Mutating a minibinder against D,D-heptose 1,7-bisphosphate phosphatase

The target is D,D-heptose 1,7-bisphosphate phosphatase from Alphaproteobacteria: MSPAQPTVPAVFLDRDGVLIEDSGYPHREEHLVLIPGAPEAVRRLNALGYLVVIVTNQSGVARGMFSEEQMHRFNDLLVRRLAAKGARIGAVYACPFHADAEDERYRHPDHPDRKPNPGMILRAAADHGIDLSRSYLIGDRQSDLEAARRAGIPGFLFETGNLDAFVRDLIGA

The starting binder is: MSEKEKKKKIEKALKSFEQILKIFKKNGITPELVSAKLKYINGEEWLEFTFKRKKRIFRMYYPLGQ

In silico complex, binder last:
Amino acid sequence: MSPAQPTVPAVFLDRDGVLIEDSGYPHREEHLVLIPGAPEAVRRLNALGYLVVIVTNQSGVARGMFSEEQMHRFNDLLVRRLAAKGARIGAVYACPFHADAEDERYRHPDHPDRKPNPGMILRAAADHGIDLSRSYLIGDRQSDLEAARRAGIPGFLFETGNLDAFVRDLIGA
Amino acid sequence: MSEKEKKKKIEKALKSFEQILKIFKKNGITPELVSAKLKYINGEEWLEFTFKRKKRIFRMYYPLGQ
Repeated sequence: MSPAQPTVPAVFLDRDGVLIEDSGYPHREEHLVLIPGAPEAVRRLNALGYLVVIVTNQSGVARGMFSEEQMHRFNDLLVRRLAAKGARIGAVYACPFHADAEDERYRHPDHPDRKPNPGMILRAAADHGIDLSRSYLIGDRQSDLEAARRAGIPGFLFETGNLDAFVRDLIGA
Repeated sequence: MSEKEKKKKIEKALKSFEQILKIFKKNGITPELVSAKLKYINGEEWLEFTFKRKKRIFRMYYPLGQ
């Protein structure tokens, strides 16, 4: 039995520092502050035919700062806020593990999903039929870029400014 | 890091950059390569690729020390 050939181009986005401001472990509604241009960037990627996938380390769960359910509710809120602006997130992958977790359920010395490991990217590709040879990652940290490199896709560093201007100039018309 | 190890990591980073160019070409994008430089960030070595598209500068960093 042969798997279907991957046909879907994707853009993988970090959450904190790319889609929302990084306020240090954002997990409550008041922490959700969109980066300028984030909805417009996602809409542009949607219009170009990319599946937009969030890949995010969430060690706040491992550190006991919020529950895995709180993490999911916050990610759902982000997805809904973007959807209300016409911006479609196709999937969310989050890693709640950390080597230093107090809770043994989330303690892992080097979890395959925790960036710089590429596990979330590779799992998303398997789950959604993603063609990695037509896919990119945009992150704000070196661990994002290394995860992309290990997954065999280009990773681009977003530092500051308007995310839509960045995406338009990188891959748009 | 030994000179041999450094050369091997640079070759890997150049191969990754070539992969990036193929992906751009596959999407109809032809950015202009401006420079490739060795950079030190917080005491770690990085290979910095700078390219230009539509008057915007883009940078990609590949760690050599990890």

Every structure and outcome here comes from a model's prediction, not from an experiment.

Introduce F24→L, N27→Y, R53→K and F58→W into the binder and what you get is a decline in predicted binding. The first two sit in helix 1, the others in strands 2 and 3. Neither this variant nor the start docks convincingly, so contacts can't explain the drop. The start remains the template, the best design so far and the base for the next variant.

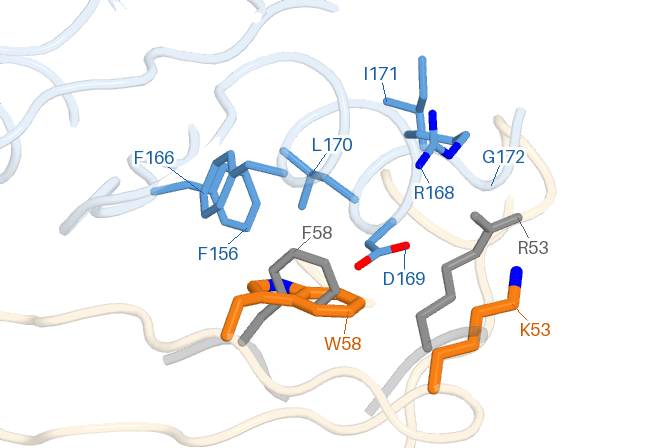
F58→W and R53→K near target F166, D169 and L170, with old side chains gray, new ones orange and target residues blue. Here and below, any dashes link polar atoms that lie close in one sampled model; some don't hold up in repeat predictions, and the text doesn't count them.

The combination of Q19→N, I20→L, F24→I and R53→Y seems to hurt predicted binding. It reshapes helix 1 and removes a positive charge from strand 2, but again there is no reliable placement to interpret.

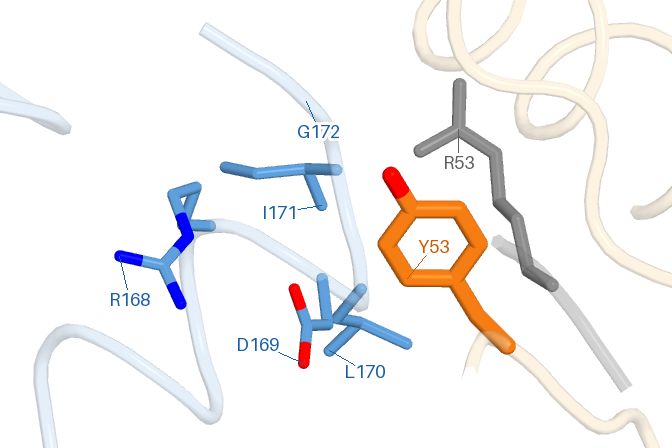
R53→Y near target D169, L170 and G172.

Q19→H, I29→Y and F58→Y are predicted to be unfavorable. They put rings into helix 1 and a loop and add a hydroxyl in strand 3, with the binding mode still unresolved.

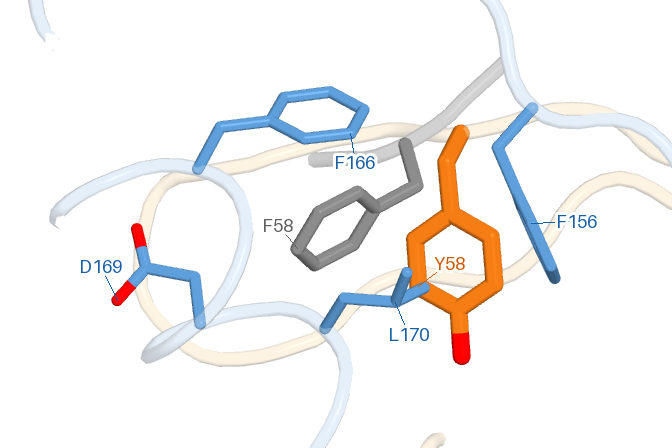
F58→Y near target F156, F166 and L170.

Introduce S16→D and you get essentially no shift in predicted binding. A negative charge on helix 1 doesn't settle the binder onto the target, and the template stays.

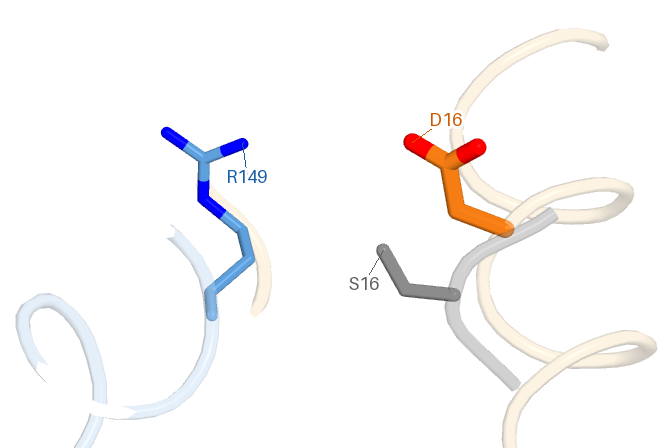
S16→D near target R149.

Together, K54→R, R59→K and P63→L seem to help predicted binding, and a defined interface appears. The binder's loop residue R54 hydrogen-bonds to the backbone of target R168, G172 and A173 and rests against D169 and A173. Arginine's branched tip is well suited to reaching several carbonyls at once. In strand 3, K59 pairs backbone to backbone with target L157, while L63 lies against target E146 with a backbone hydrogen bond. Removing proline may free the strand to adopt this shape, though no mutation is tested alone. This becomes the template.

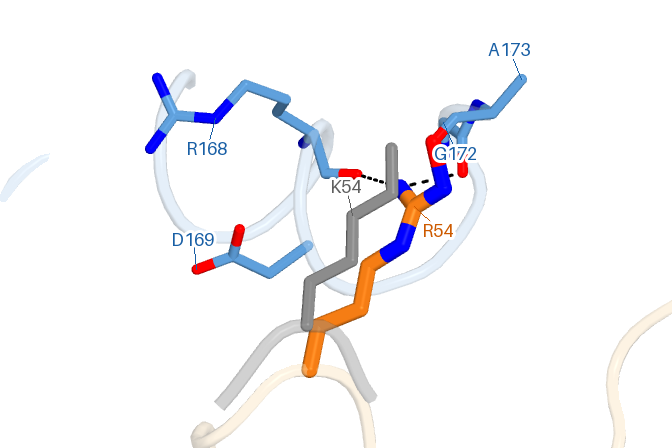
K54→R with target R168, D169, G172 and A173.

F24→Y, I29→L, R56→A and L63→N come out as strongly unfavorable in the prediction, and the docking becomes uncertain. In the template, binder F24 contacts target F156, I29 contacts I171, L63 contacts E146, and R56 lies on F166 while forming a salt bridge with D169. Alanine can't make that bridge, and the changes at 24 and 63 add polarity. Any of these could contribute.

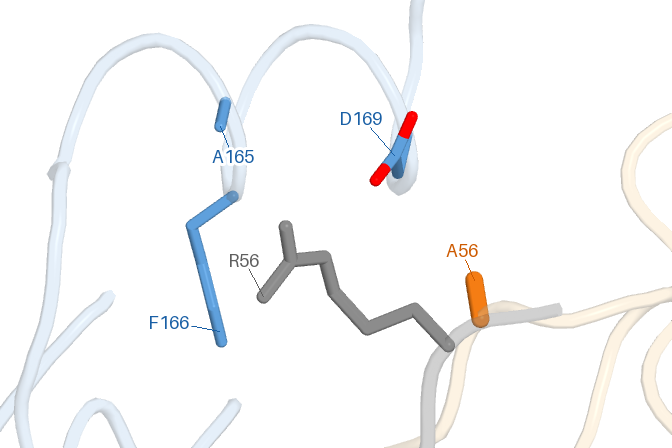
R56→A, overlaid on the template's pose, with target A165, F166 and D169.

Introduce K55→G and what you get is an improvement in predicted binding. Neither residue at this loop position keeps a steady contact with the target, so the interface doesn't explain it. Glycine tolerates unusual backbone angles and may ease the turn between the binder's R54 and R56. It is carried forward.

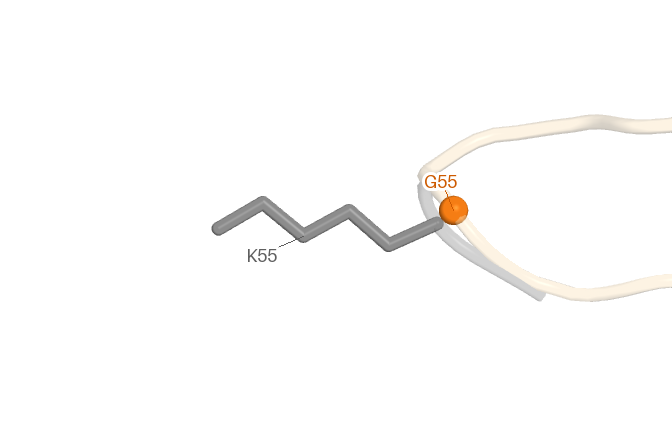
K55→G, with no target residue close enough to draw.

The set F24→V, W46→L, R53→M and M60→H seems to hurt predicted binding badly, leaving no dependable pose. In the template, binder F24 and M60 both cover target P154 and F156, W46 lies across Q142 and E146, and R53 hydrogen-bonds to the backbone of D169 and L170. Methionine can't supply those bonds, valine and leucine offer less surface, and histidine brings polarity to a greasy patch.

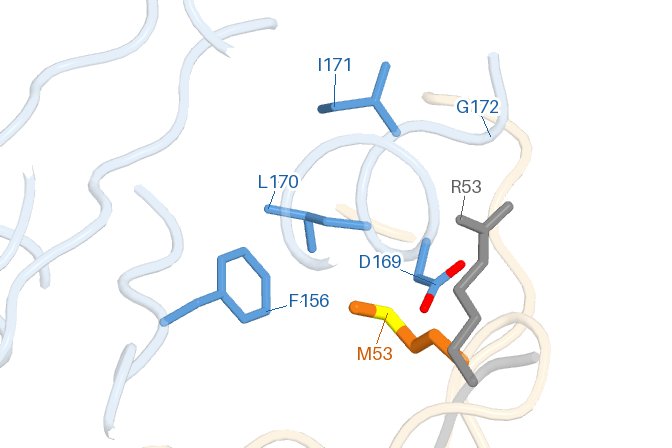
R53→M near target D169, L170 and G172.

S16→L, R54→I and R56→K are modelled as unfavorable, although the binder still docks. Its L16 makes fuller contact with target R149 than serine did, and Q19 and I23 also reach that residue. But I54 gives up arginine's backbone hydrogen bonds and only grazes target G172, while K56 loses the F166 contact and the D169 salt bridge. The binder's K59 also stops pairing with target L157. The gains along the helix apparently can't cover these losses, and keeping the charge at 56 doesn't preserve the bridge here.

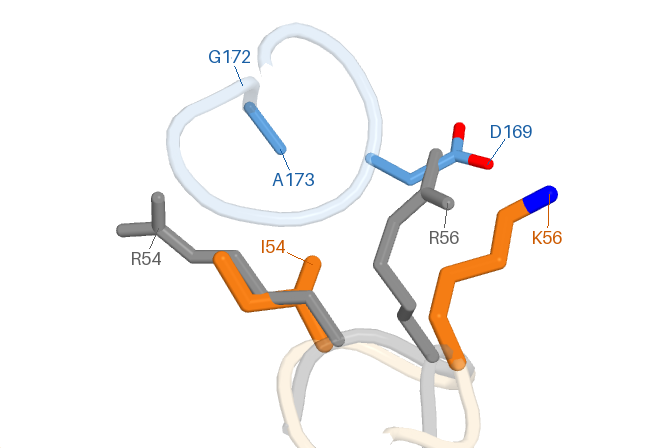
R54→I and R56→K with target D169, G172 and A173, the old binder overlaid on the new pose.

Introduce I20→P, R54→H and M60→V and you get a steep decline in predicted binding, with no trustworthy placement. Binder I20 had touched target P154, and proline there probably disrupts helix 1. Histidine is likely too short for R54's backbone bonds, and valine lacks M60's reach toward target P154 and F156.

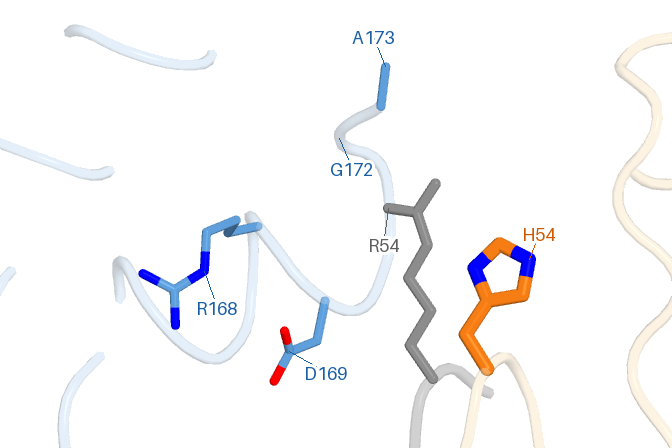
R54→H, overlaid on the template's pose, with target R168, D169, G172 and A173.

The changes I20→A, I23→M and F24→M seem to help predicted binding a great deal. All three helix positions keep touching target P154, M24 retains the F156 contact, and M23 extends to S133. Elsewhere, binder S16 settles against target R149 and I29 against I171, though L63 loses its backbone bond to E146. A small alanine beside flexible methionines plausibly lets the helix seat better, but the credit belongs to the group. This is the new template.

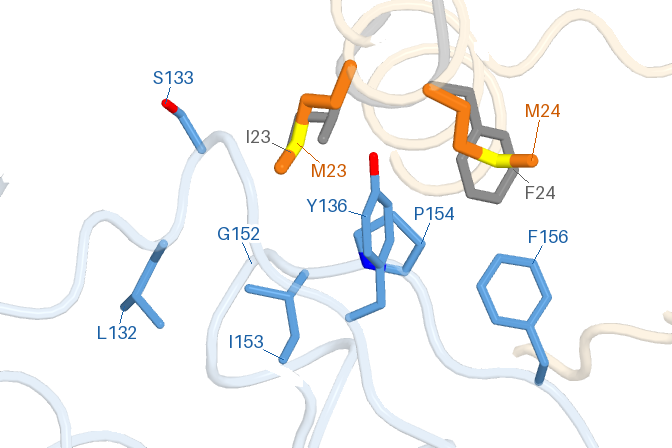
I23→M and F24→M with target S133, P154 and F156.

R56→L, F58→R and M60→Q are predicted to be highly unfavorable, and the model can no longer place the binder reliably. All lie in strand 3. Leucine forfeits R56's salt bridge with target D169. Binder F58 had nestled against target F166, D169 and L170, and M60 against P154 and F156, so charged and polar replacements probably suit these largely hydrophobic surfaces poorly.

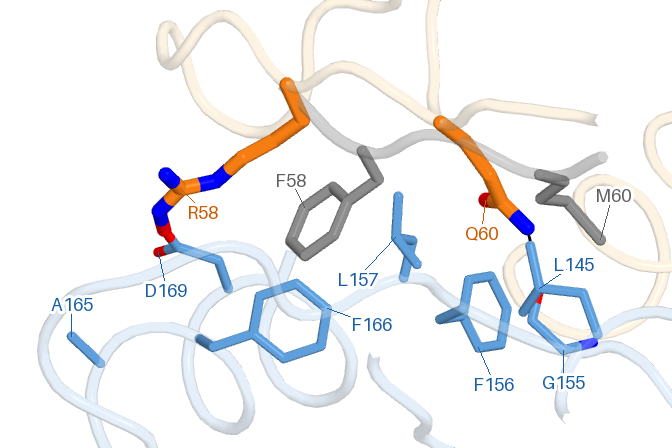
M60→Q and F58→R near target F156, F166 and D169.

Introduce S16→D, T30→N, Y61→H and L63→Y and what you get is better predicted binding. Binder D16 forms a salt bridge with target R149. H61 gives up tyrosine's contact with target L157 but keeps Q142 and L145, adding a hydrogen bond to Q142. Y63 still lies on target E146 and now makes backbone hydrogen bonds with E146 and R149. Binder K59 gains a salt bridge with target E159, while loop residue N30 makes no lasting contact. S16→D did nothing alone earlier, so it may need an already docked helix, or the other mutations may supply the gain. All four join the template.

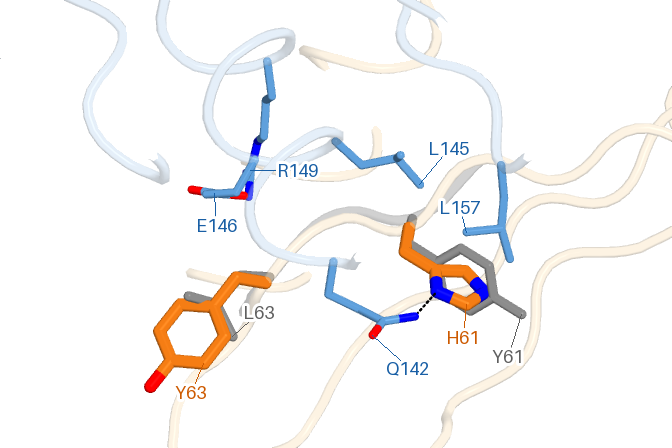
Y61→H and L63→Y with target Q142, L145, E146 and R149.

The A13→W change seems to hurt predicted binding. Tryptophan leans on target R149, which alanine only brushed, and binder R53 picks up contact with target L170. However, binder M24 loses P154, and R54 and Y63 lose their backbone bonds with R168 and E146 respectively. The bulky ring on helix 1 probably nudges the whole binder out of its fit.

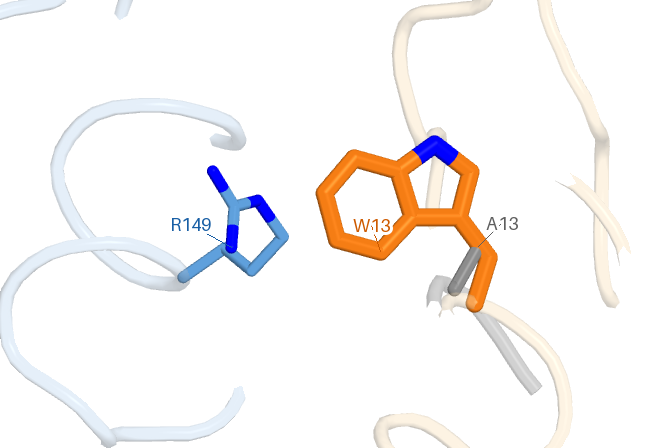
A13→W with target R149.

N27→Q, W46→S, K59→W and M60→L are computed to be very unfavorable. Binder Q27 still touches target R134 but loses asparagine's hydrogen bonds to Y136 and the S133 backbone. S46 hydrogen-bonds to target Q142 but gives up tryptophan's broad contact with Q142 and E146, and H61 also lets go of Q142. W59 keeps the backbone pairing with target L157 and rests on it, at the cost of the E159 salt bridge. L60 trades target P154 for G155 while keeping F156. The damage looks spread across the interface.

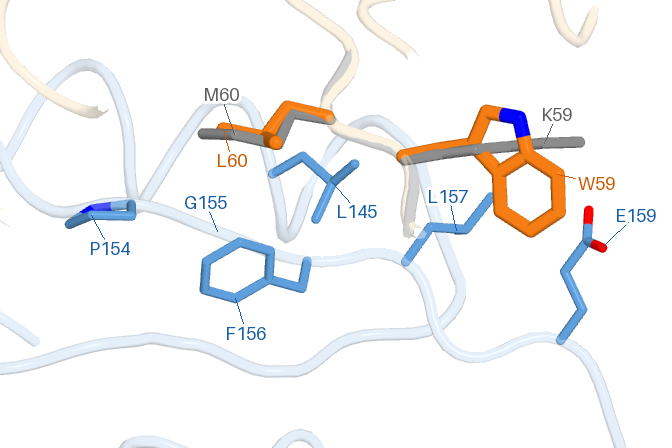
K59→W and M60→L with target P154, F156, L157 and E159.

Introduce A20→S, R54→M, R56→Y and Y63→F and you get a large decline in predicted binding, with no credible docking. Both binder arginines go, so their side chains' hydrogen bonds to the target backbone and salt bridge to D169 can't form. Serine also puts a hydroxyl beside target P154, and F63 lacks the one tyrosine carried near target E146. The arginines are the likeliest cause, though they aren't isolated.

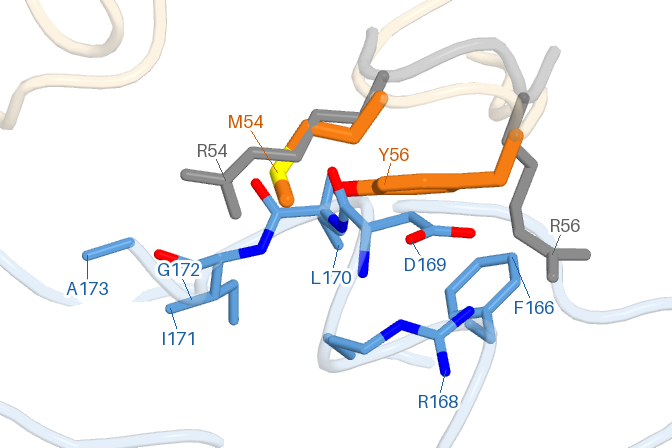
R56→Y and R54→M, overlaid on the template's pose, with target F166, R168, D169 and G172.

The best design is the template that took on D16, N30, H61 and Y63. It has a confidently modelled interface and is predicted to bind far better than the start: MSEKEKKKKIEKALKDFEQALKMMKKNGINPELVSAKLKYINGEEWLEFTFKRRGRIFKMHYYLGQ

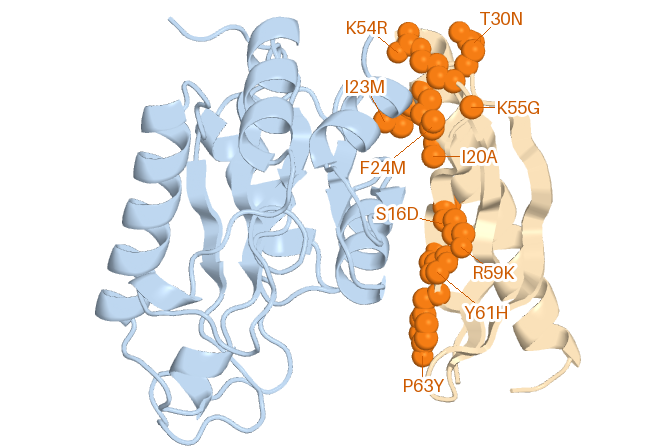
The final complex, target pale blue and binder pale orange, with side chains that differ from the start as orange spheres.

The predictions favor a hydrophobic center over target P154, F156, F166 and L170. The binder supplies it with a small A20, flexible methionines at 23, 24 and 60, and phenylalanines at 51 and 58, while position 59 pairs its backbone with target L157. At the target's C-terminal end, they favor binder arginines at 53 and 54 for backbone hydrogen bonds and at 56 for the D169 salt bridge, with glycine at 55.

Around the rim, the favored pairings are binder D16 with target R149, K59 with E159, N27 with S133 and Y136, and the rings of W46, H61 and Y63 with Q142, L145 and E146. The predictions argue against replacing the arginines, putting polar groups into the center, placing proline in helix 1 or adding bulk at 13. Only that last warning rests on a single mutation, and the others are inferred from mutations made in groups.